# Antibody Fv substitutions against a bacterial GATA-type domain-containing protein

The binder covers a surface of helices and loops on a bacterial GATA-type domain-containing protein, where acidic, basic and hydrophobic side chains lie close together. All structures and binding outcomes here are predictions, with no experimental measurements behind them.

Target sequence: MGHNDHMEDDGFNDFLQEVLNGESLEKATEGITKLVIDKGVNSLSEKQRYVFKRDVLDVYTIDGCTRCESPVPWSEMYAATDNGGLCNYCWHMSEKIKHE

Starting Fv: VH: QVQLVQSGAEVKKPGASVKVSCKGSGYNFVLYKLHWVRQAPGQRLEWIGEIELLLLKTKYNQKFKGRVTLTVDISASTAYMELSSLRSEDTAVYYCARGGQDERAGFGIWGQGTLVTVSS VL: DVVMTQSPLSLPVTPGEPASISCRSSQSLLRSHGRNYLNWYLQKPGQSPQLLIYGASNRFSGVPDRFSGSGSGTDFTLKISRVEAEDVGVYYCMQNLEAPYTFGQGTKVEIK

The predicted pose of the binder on its target:
Amino acid sequence: MGHNDHMEDDGFNDFLQEVLNGESLEKATEGITKLVIDKGVNSLSEKQRYVFKRDVLDVYTIDGCTRCESPVPWSEMYAATDNGGLCNYCWHMSEKIKHE
Amino acid sequence: QVQLVQSGAEVKKPGASVKVSCKGSGYNFVLYKLHWVRQAPGQRLEWIGEIELLLLKTKYNQKFKGRVTLTVDISASTAYMELSSLRSEDTAVYYCARGGQDERAGFGIWGQGTLVTVSS
Amino acid sequence: DVVMTQSPLSLPVTPGEPASISCRSSQSLLRSHGRNYLNWYLQKPGQSPQLLIYGASNRFSGVPDRFSGSGSGTDFTLKISRVEAEDVGVYYCMQNLEAPYTFGQGTKVEIK
């Protein structure tokens, strides 16, 4: 399941849980994120979807790995926003070079 | 399996409308943009427009001058393209394609295409 | 609109030999941070287009390494290091920097 694979959709709720665990979200944003985990994106009103996109997705996702440019799967997404935009493969290669 | 499955071929008269469906499966449907592209016989591919499904934001190729409408039924994981005031030059295969979170990624997933024939 | 111009428009090839397709855009596709908004697609006979290359040089998942993309700004190239019979079809470049997104005329690759 390397960076050459399609991004896996089934990691989305785990990604959201990582955001909740790692970030101090505004109360409304936190509630919306929990609602998405519990009931899915389809449960959100139009206004809630706007907040979710602006305050969660736009903040904690990236447009692909900054090194290899491959799509980043949801399972790697939170780490990528915290490590300079790298997929797991490129992050590993970057750390290897630095510490060897 | 990530896939996009389109509705069947259509035959229409000039002046009518057509509505092509595109059902997504195997992924979180609303989190990605969907694009519509057509190809008239012997011609290059032509981008019609896109819909960002989370906020229902659309962009259209102005060539179609308000004749195209992109919509979605989120609960059915199905997007629609409606083209009105059909002309014979609208005869083409119409594709839906998935964009993604990565703007540069292009269209990695394509529907099978829907032939729309406009004839008198 | 950004105009995409391909050459050649027809490319008869012998299996095992290299092939090269050029694509030029009417404006730079290079965005800040060094990324190009240029894609390559193959449409095999009777099939939907399939993505080969995105970001000018990145192979899409499952694309054989005989395909490579290069170039930047306004001039781009797709190379096939050793053409196989399954590579026949029409190749399109596309820019996705600025709506409306636009395709080249296509390059028909066929076995001679």
């Amino acid at each position: 399941m390397g960076h050459n694979d399609h991004m896996e959709d089934d990691g989305f709720n785990d990604f959201l849980q990582e955001v909740l665990n790692g970030e101090s979200l505004e109360k409304a944003t936190e509630g919306i994120t929990k609602l998405v985990i519990d009931k899915g994106v389809n449960s959100l009103s139009e206004k809630q979807r706007y907040v979710f996109k602006r305050d969660v997705l736009d903040v904690y996702t990236i447009d692909g790995c900054t090194r290899c440019e491959s799509p980043v799967p949801w399972s790697e997404m939170y780490a990528a926003t915290d490590n300079g935009g790298l997929c797991n493969y490129c992050w590993h290669m970057s750390e290897k070079i630095k510490h060897e | 399996q990530v896939q996009l499955v389109q509705s069947g071929a259509e035959v229409k008269k000039p002046g009518a409308s057509v509505k092509v469906s595109c059902k997504g499966s195997g992924y979180n449907f609303v989190l990605y943009k969907l694009h519509w592209v057509r190809q008239a016989p012997g011609q290059r591919l032509e981008w019609i427009g896109e819909i960002e499904l989370l906020l229902l934001k659309t962009k259209y190729n102005q060539k179609f001058k308000g004749r195209v409408t992109l919509t979605v039924d989120i609960s059915a994981s199905t997007a629609y393209m409606e083209l009105s005031s059909l002309r014979s030059e609208d005869t083409a295969v119409y594709y839906c394609a998935r964009g993604g979170q990565d703007e540069r990624a292009g269209f990695g997933i394509w529907g099978q295409g829907t032939l729309v024939t406009v004839s008198s | 609109d950004v105009v995409m111009t391909q050459s050649p428009l027809s490319l008869p090839v012998t299996p095992g030999e290299p092939a090269s397709i050029s694509c030029r855009s009417s404006q730079s596709l290079l965005r800040s941070h060094g990324r190009n908004y240029l894609n390559w697609y193959l449409q095999k006979p009777g099939q939907s287009p399939q993505l080969l290359i995105y970001g000018a040089s990145n192979r899409f998942s499952g694309v054989p390494d005989r395909f490579s993309g290069s170039g930047s700004g306004t001039d781009f190239t797709l190379k096939i290091s050793r053409v196989e019979a399954e590579d026949v079809g029409v190749y399109y470049c596309m820019q996705n920097l600025e709506a409306p997104y636009t395709f080249g005329q296509g390059t028909k690759v066929e076995i001679k």

H: and L: mark the binder's heavy and light chains, and residues without a prefix belong to the target. Numbering is sequential along each chain. Each round is compared with the parent, the best design so far.

## 1. H: asparagine 28 to glutamate

The starting Fv has no reliable placement on the target, so this CDR-H1 asparagine has no assignable partners. The substitution is predicted to be damaging and is dropped. The variant cannot be placed reliably either, leaving no contacts to explain the result.

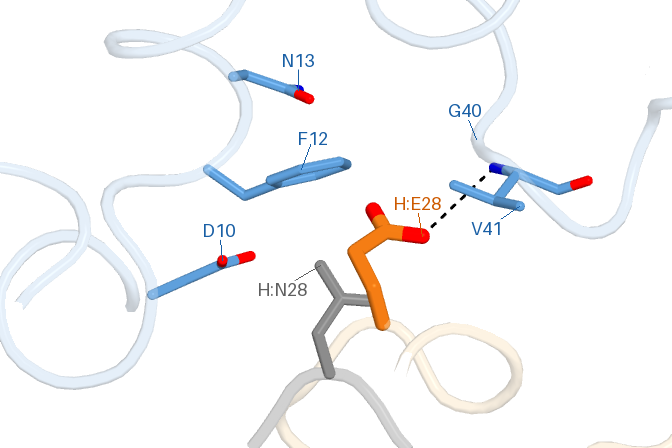
H: asparagine 28 (gray) to glutamate (orange), with target residues including Asp10, Phe12 and Val41 in blue. The close-ups each come from a single predicted structure, whose polar contacts are dashed; the discussion ignores those that don't recur across predictions.

## 2. H: glutamine 101 to arginine

The partners of this CDR-H3 glutamine are likewise unknown. Arginine is predicted to boost binding, and the variant becomes the parent. The complex now has a credible arrangement, with H:Arg101 against Trp74. A long cationic side chain suits an aromatic ring and may help anchor the loop.

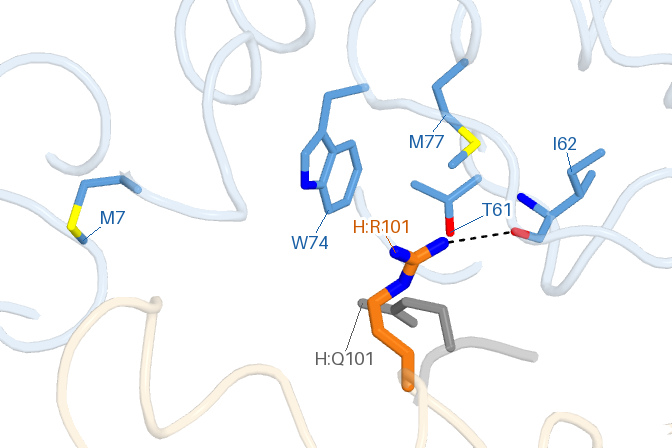
H: glutamine 101 to arginine, with Met7, Trp74 and Met77.

## 3. H: asparagine 28 to glutamate

In the new parent, H:Asn28 rests against Asp9 and hydrogen-bonds to it through both backbone and side chain. The substitution is predicted to diminish binding, so the parent stays. Glutamate keeps the backbone bond and touches Phe12, but the side-chain bond disappears, as does the bond from H:Tyr32 to Asp9. Repulsion from Asp9 probably outweighs contacts gained elsewhere.

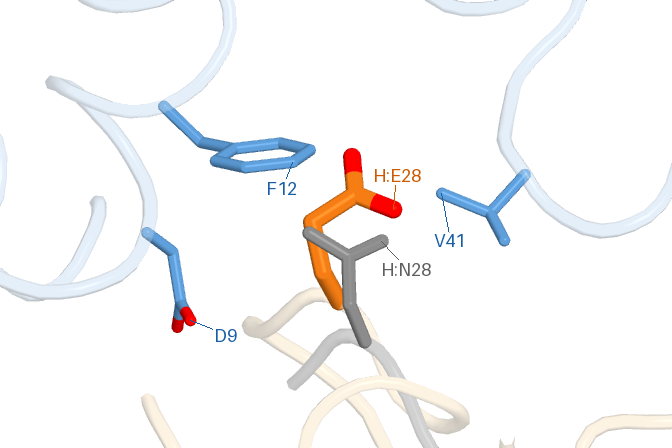
H: asparagine 28 to glutamate, with Asp9, Phe12 and Val41.

## 4. H: asparagine 28 to glutamine

A longer, neutral amide replaces the same partner of Asp9. This is predicted to be tolerated, without gain, and is not kept. Glutamine lies against Asp9 and Phe12 but makes neither hydrogen bond. That suggests glutamate's charge, more than the lost bonding, explains round 3.

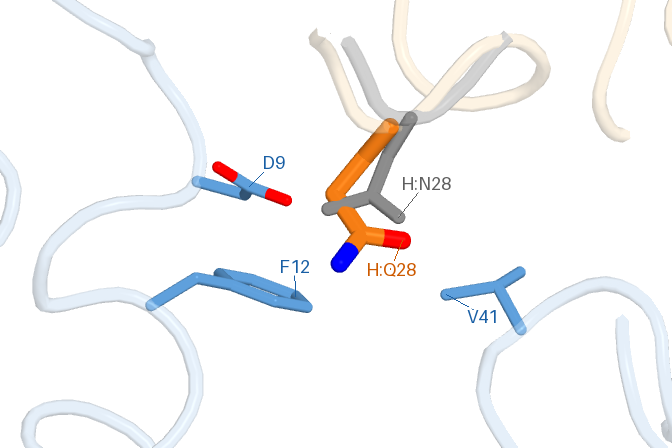
H: asparagine 28 to glutamine, with Asp9, Phe12 and Val41.

## 5. H: tyrosine 27 to glutamate

This CDR-H1 tyrosine only grazes Met7, Glu8 and Asp9. Predicted binding is about the same, and the parent is retained. The binder shifts, bringing H:Glu27 against Lys39 and Gly40, with backbone hydrogen bonds to Val41 and Asn42. Bonds lost elsewhere to Asp9 and Glu69 may cancel these gains.

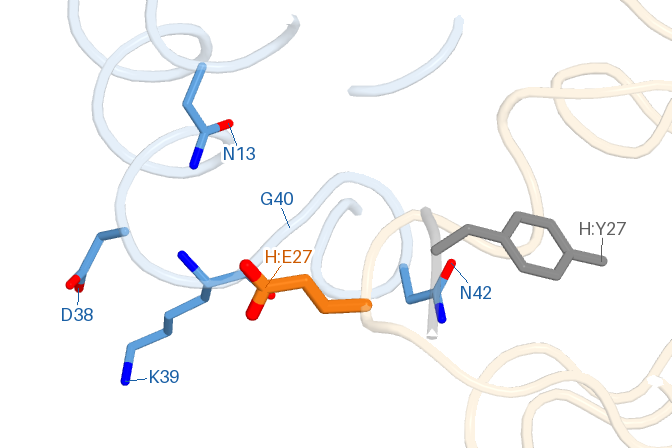
H: tyrosine 27 to glutamate, with Lys39, Gly40 and Asn42, the old binder overlaid on the new pose.

## 6. H: leucine 31 to methionine

H:Leu31, in CDR-H1, sits against Phe12. Methionine is predicted to destabilize the complex and is discarded. It reaches Leu57 and Trp74 as well as Phe12, but H:Asn28 loses its hydrogen bonds to Asp9. The extra reach may disturb how the loop sits.

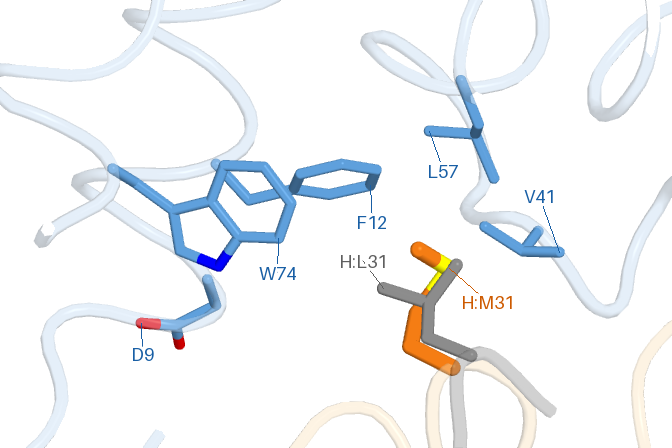
H: leucine 31 to methionine, with Phe12, Leu57 and Trp74.

## 7. H: leucine 54 to glutamine

This CDR-H2 leucine lies against Arg49 and Lys53, and its backbone hydrogen-bonds to Arg49. The substitution is predicted to be severely damaging, so leucine stays. The binder no longer has a dependable placement. Leucine probably covers the aliphatic stems of these basic residues better than a polar amide can.

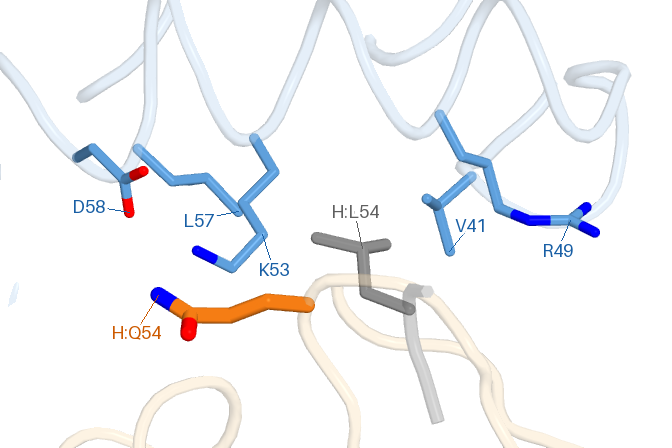
H: leucine 54 to glutamine, with Val41, Arg49, Lys53 and Leu57.

## 8. H: leucine 31 to isoleucine

An isomer replaces the leucine that touches Phe12. It is predicted to diminish binding and is not carried forward. Isoleucine meets Phe12 and Trp74, and other contacts appear, yet H:Asn28 again loses its bonds to Asp9. Since glutamine at H:28 forgoes those bonds harmlessly, a broader change in loop fit may underlie both results at H:31.

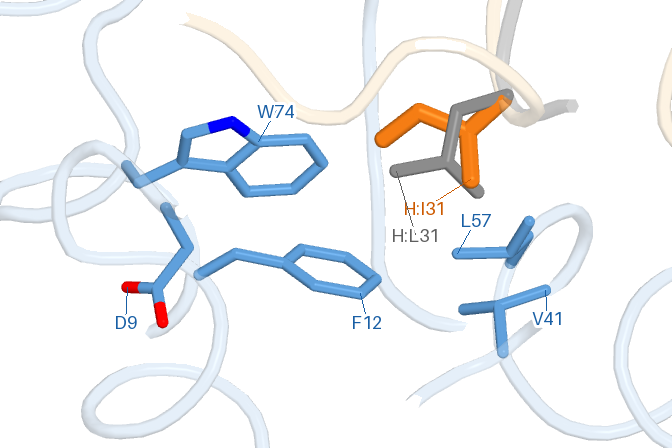
H: leucine 31 to isoleucine, with Asp9, Phe12 and Trp74.

## 9. H: leucine 54 to glutamate

An acid replaces the leucine lying against Arg49 and Lys53. This is predicted to destabilize the complex greatly, and the parent stands. No trustworthy arrangement remains, despite the positive charges nearby. As with glutamine, the likely cost is the loss of nonpolar packing.

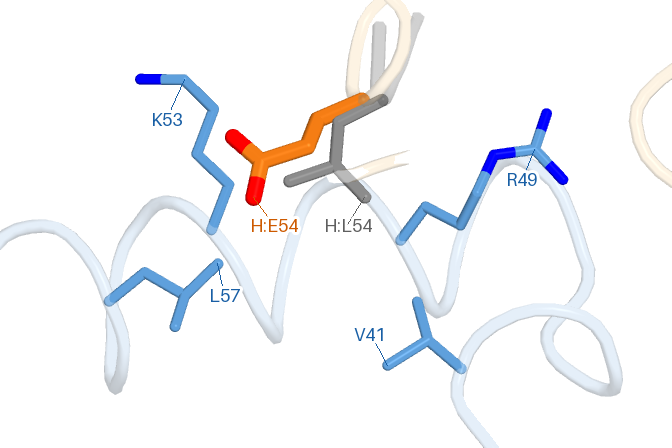
H: leucine 54 to glutamate, with Arg49 and Lys53, the variant overlaid on the parent's pose.

## 10. H: valine 30 to glutamate

H:Val30, in CDR-H1, contacts Val41. Glutamate is predicted to diminish binding sharply and is dropped. The binder's position becomes uncertain, plausibly because a carboxylate is costly to bury against a hydrophobic side chain.

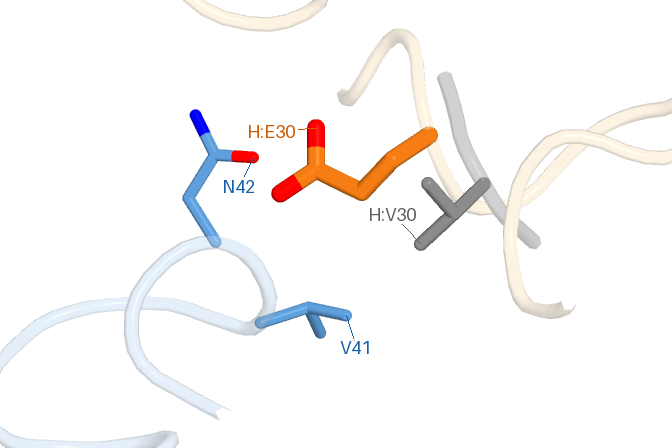
H: valine 30 to glutamate, with Val41 and Asn42.

## 11. H: leucine 55 to valine

This CDR-H2 leucine touches Tyr50 and Lys53. Valine is predicted to be advantageous and enters the parent. It keeps both contacts, while H:Glu52 gains a salt bridge to Lys53 and H:Asn28 loses its side-chain bond to Asp9. The smaller residue may let the charged pair approach each other.

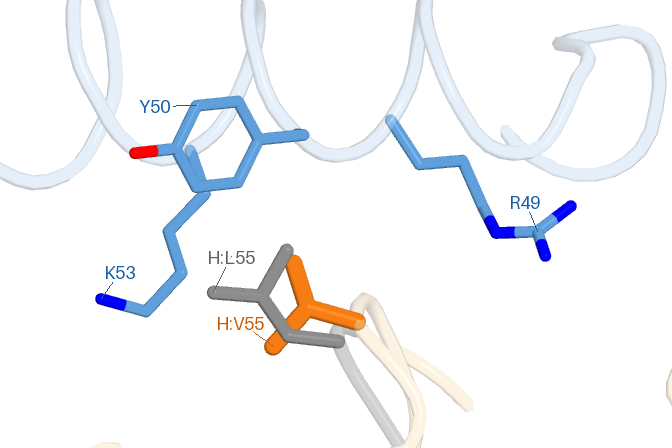
H: leucine 55 to valine, with Arg49, Tyr50 and Lys53.

## 12. H: glutamate 52 to leucine

H:Glu52, in CDR-H2, lies against Lys53 and forms a salt bridge with it. Leucine is predicted to be highly damaging and is not kept. It still touches Lys53 but cannot pair with its charge, and the salt bridge from H:Arg98 to Glu8 also goes. These electrostatic losses probably account for the drop.

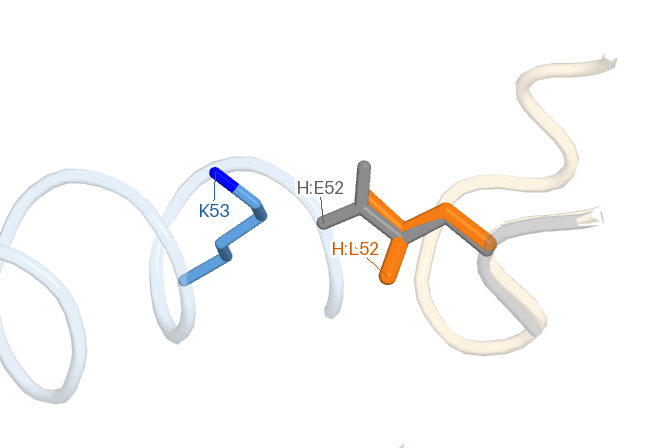
H: glutamate 52 to leucine, with Lys53.

## 13. H: arginine 101 to threonine

The parent's arginine rests on Trp74. Replacing it is predicted to destabilize the complex, so it stays. Threonine finds no lasting partner, and H:Arg98 loses its salt bridge to Glu8. Threonine, like the original glutamine, presumably lacks the reach and charge that suit this site.

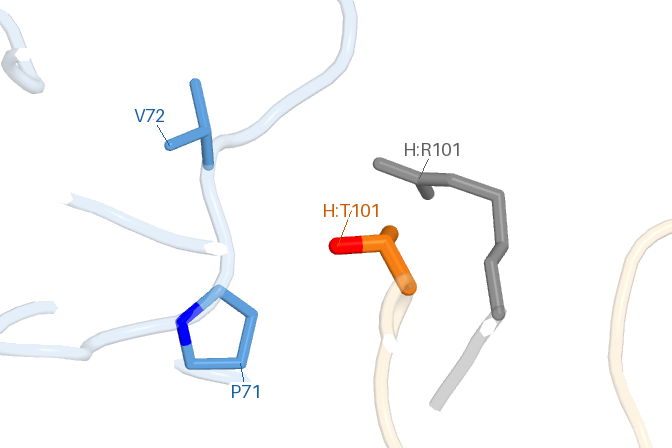
H: arginine 101 to threonine, with Pro71 and Val72, the old binder overlaid on the new pose.

## 14. H: glutamate 52 to aspartate

This substitution shortens the salt-bridge partner of Lys53 while preserving its charge. It is predicted to diminish binding greatly and is discarded. Aspartate scarcely reaches Lys53. Together with round 12, this suggests that the position needs both charge and length.

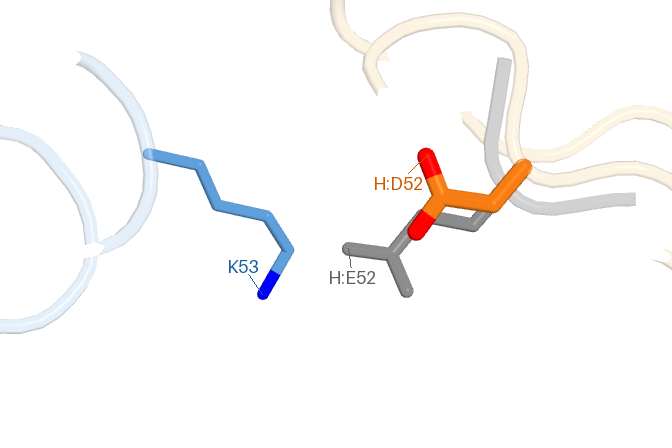
H: glutamate 52 to aspartate, with Lys53.

## 15. L: arginine 35 to histidine

This CDR-L1 arginine hydrogen-bonds to the backbone of Cys65 and touches Glu69. Histidine is predicted to be tolerated with no advantage, leaving the parent unchanged. It hydrogen-bonds to Glu69 instead, apparently an even exchange.

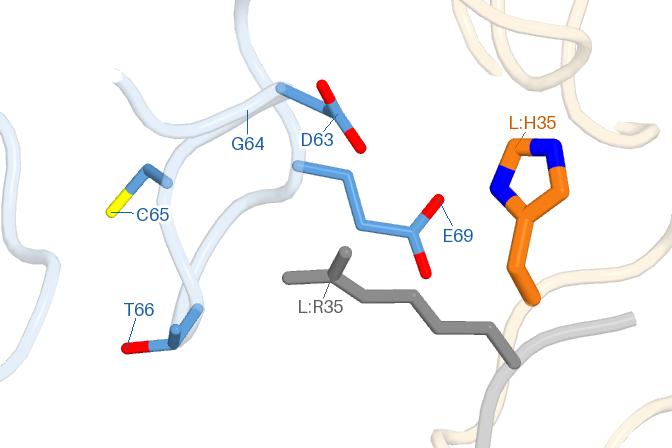
L: arginine 35 to histidine, with Cys65 and Glu69.

## 16. H: valine 55 to tyrosine

H:Val55 contacts Tyr50 and Lys53. Tyrosine is predicted to destabilize the complex severely, and valine remains. The variant cannot be positioned with confidence. With valine ahead of leucine and tyrosine far behind, space here appears limited.

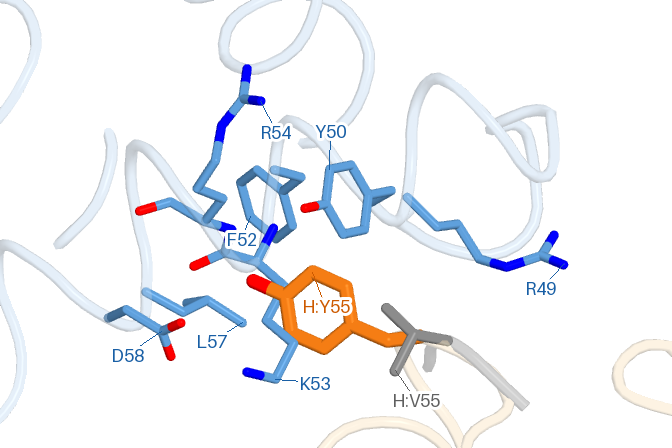
H: valine 55 to tyrosine, with Arg49, Tyr50 and Lys53, the variant overlaid on the parent's pose.

## 17. H: valine 30 to leucine

A larger hydrophobic residue replaces the valine touching Val41. The substitution is predicted to stabilize the complex and is kept. Leucine contacts both Val41 and Asn42, and H:Asn28 regains its side-chain bond to Asp9. It likely fills the space more fully without the charge that glutamate brings.

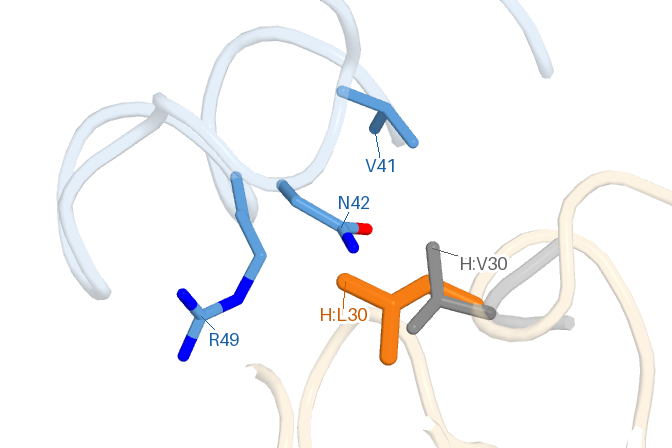
H: valine 30 to leucine, with Val41, Asn42 and Arg49.

## The resulting design

The best design overall comes from round 17 and carries H: glutamine 101 to arginine, H: leucine 55 to valine and H: valine 30 to leucine. It is predicted to bind far better than the start, although confidence in its modelled interface is moderate.

Final Fv: VH: QVQLVQSGAEVKKPGASVKVSCKGSGYNFLLYKLHWVRQAPGQRLEWIGEIELLVLKTKYNQKFKGRVTLTVDISASTAYMELSSLRSEDTAVYYCARGGRDERAGFGIWGQGTLVTVSS VL: DVVMTQSPLSLPVTPGEPASISCRSSQSLLRSHGRNYLNWYLQKPGQSPQLLIYGASNRFSGVPDRFSGSGSGTDFTLKISRVEAEDVGVYYCMQNLEAPYTFGQGTKVEIK

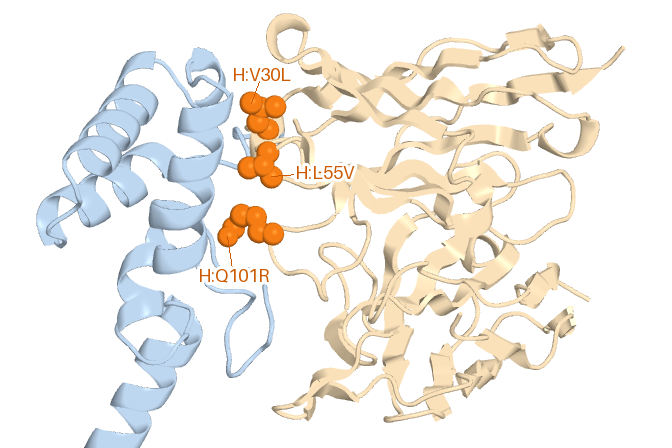
The whole final complex, with the target pale blue, the binder pale orange and side chains that differ from the start as orange spheres.

## What this target wants from a binder

At Arg49 and Lys53, the predictions favor nonpolar packing beside one well-placed acid: leucine at H:54, a compact valine at H:55, and glutamate at H:52, long enough to reach Lys53. They also favor leucines at H:30 and H:31 against Val41 and Phe12, a neutral amide at H:28 beside Asp9, and arginine at H:101, which in the final model touches Trp74 and hydrogen-bonds to the backbone of Val72.

Salt bridges from H:Arg98 to Glu8 and from H:Arg104 to Glu69 also feature, though neither arginine is varied. H:27 and L:35 each tolerate the one alternative tried.

The predictions argue against glutamate at H:28 or H:30, polar residues at H:54, bulk at H:55, and a shorter or uncharged side chain at H:52 or H:101. Methionine and isoleucine at H:31 are also disfavored, even though both touch more of the target.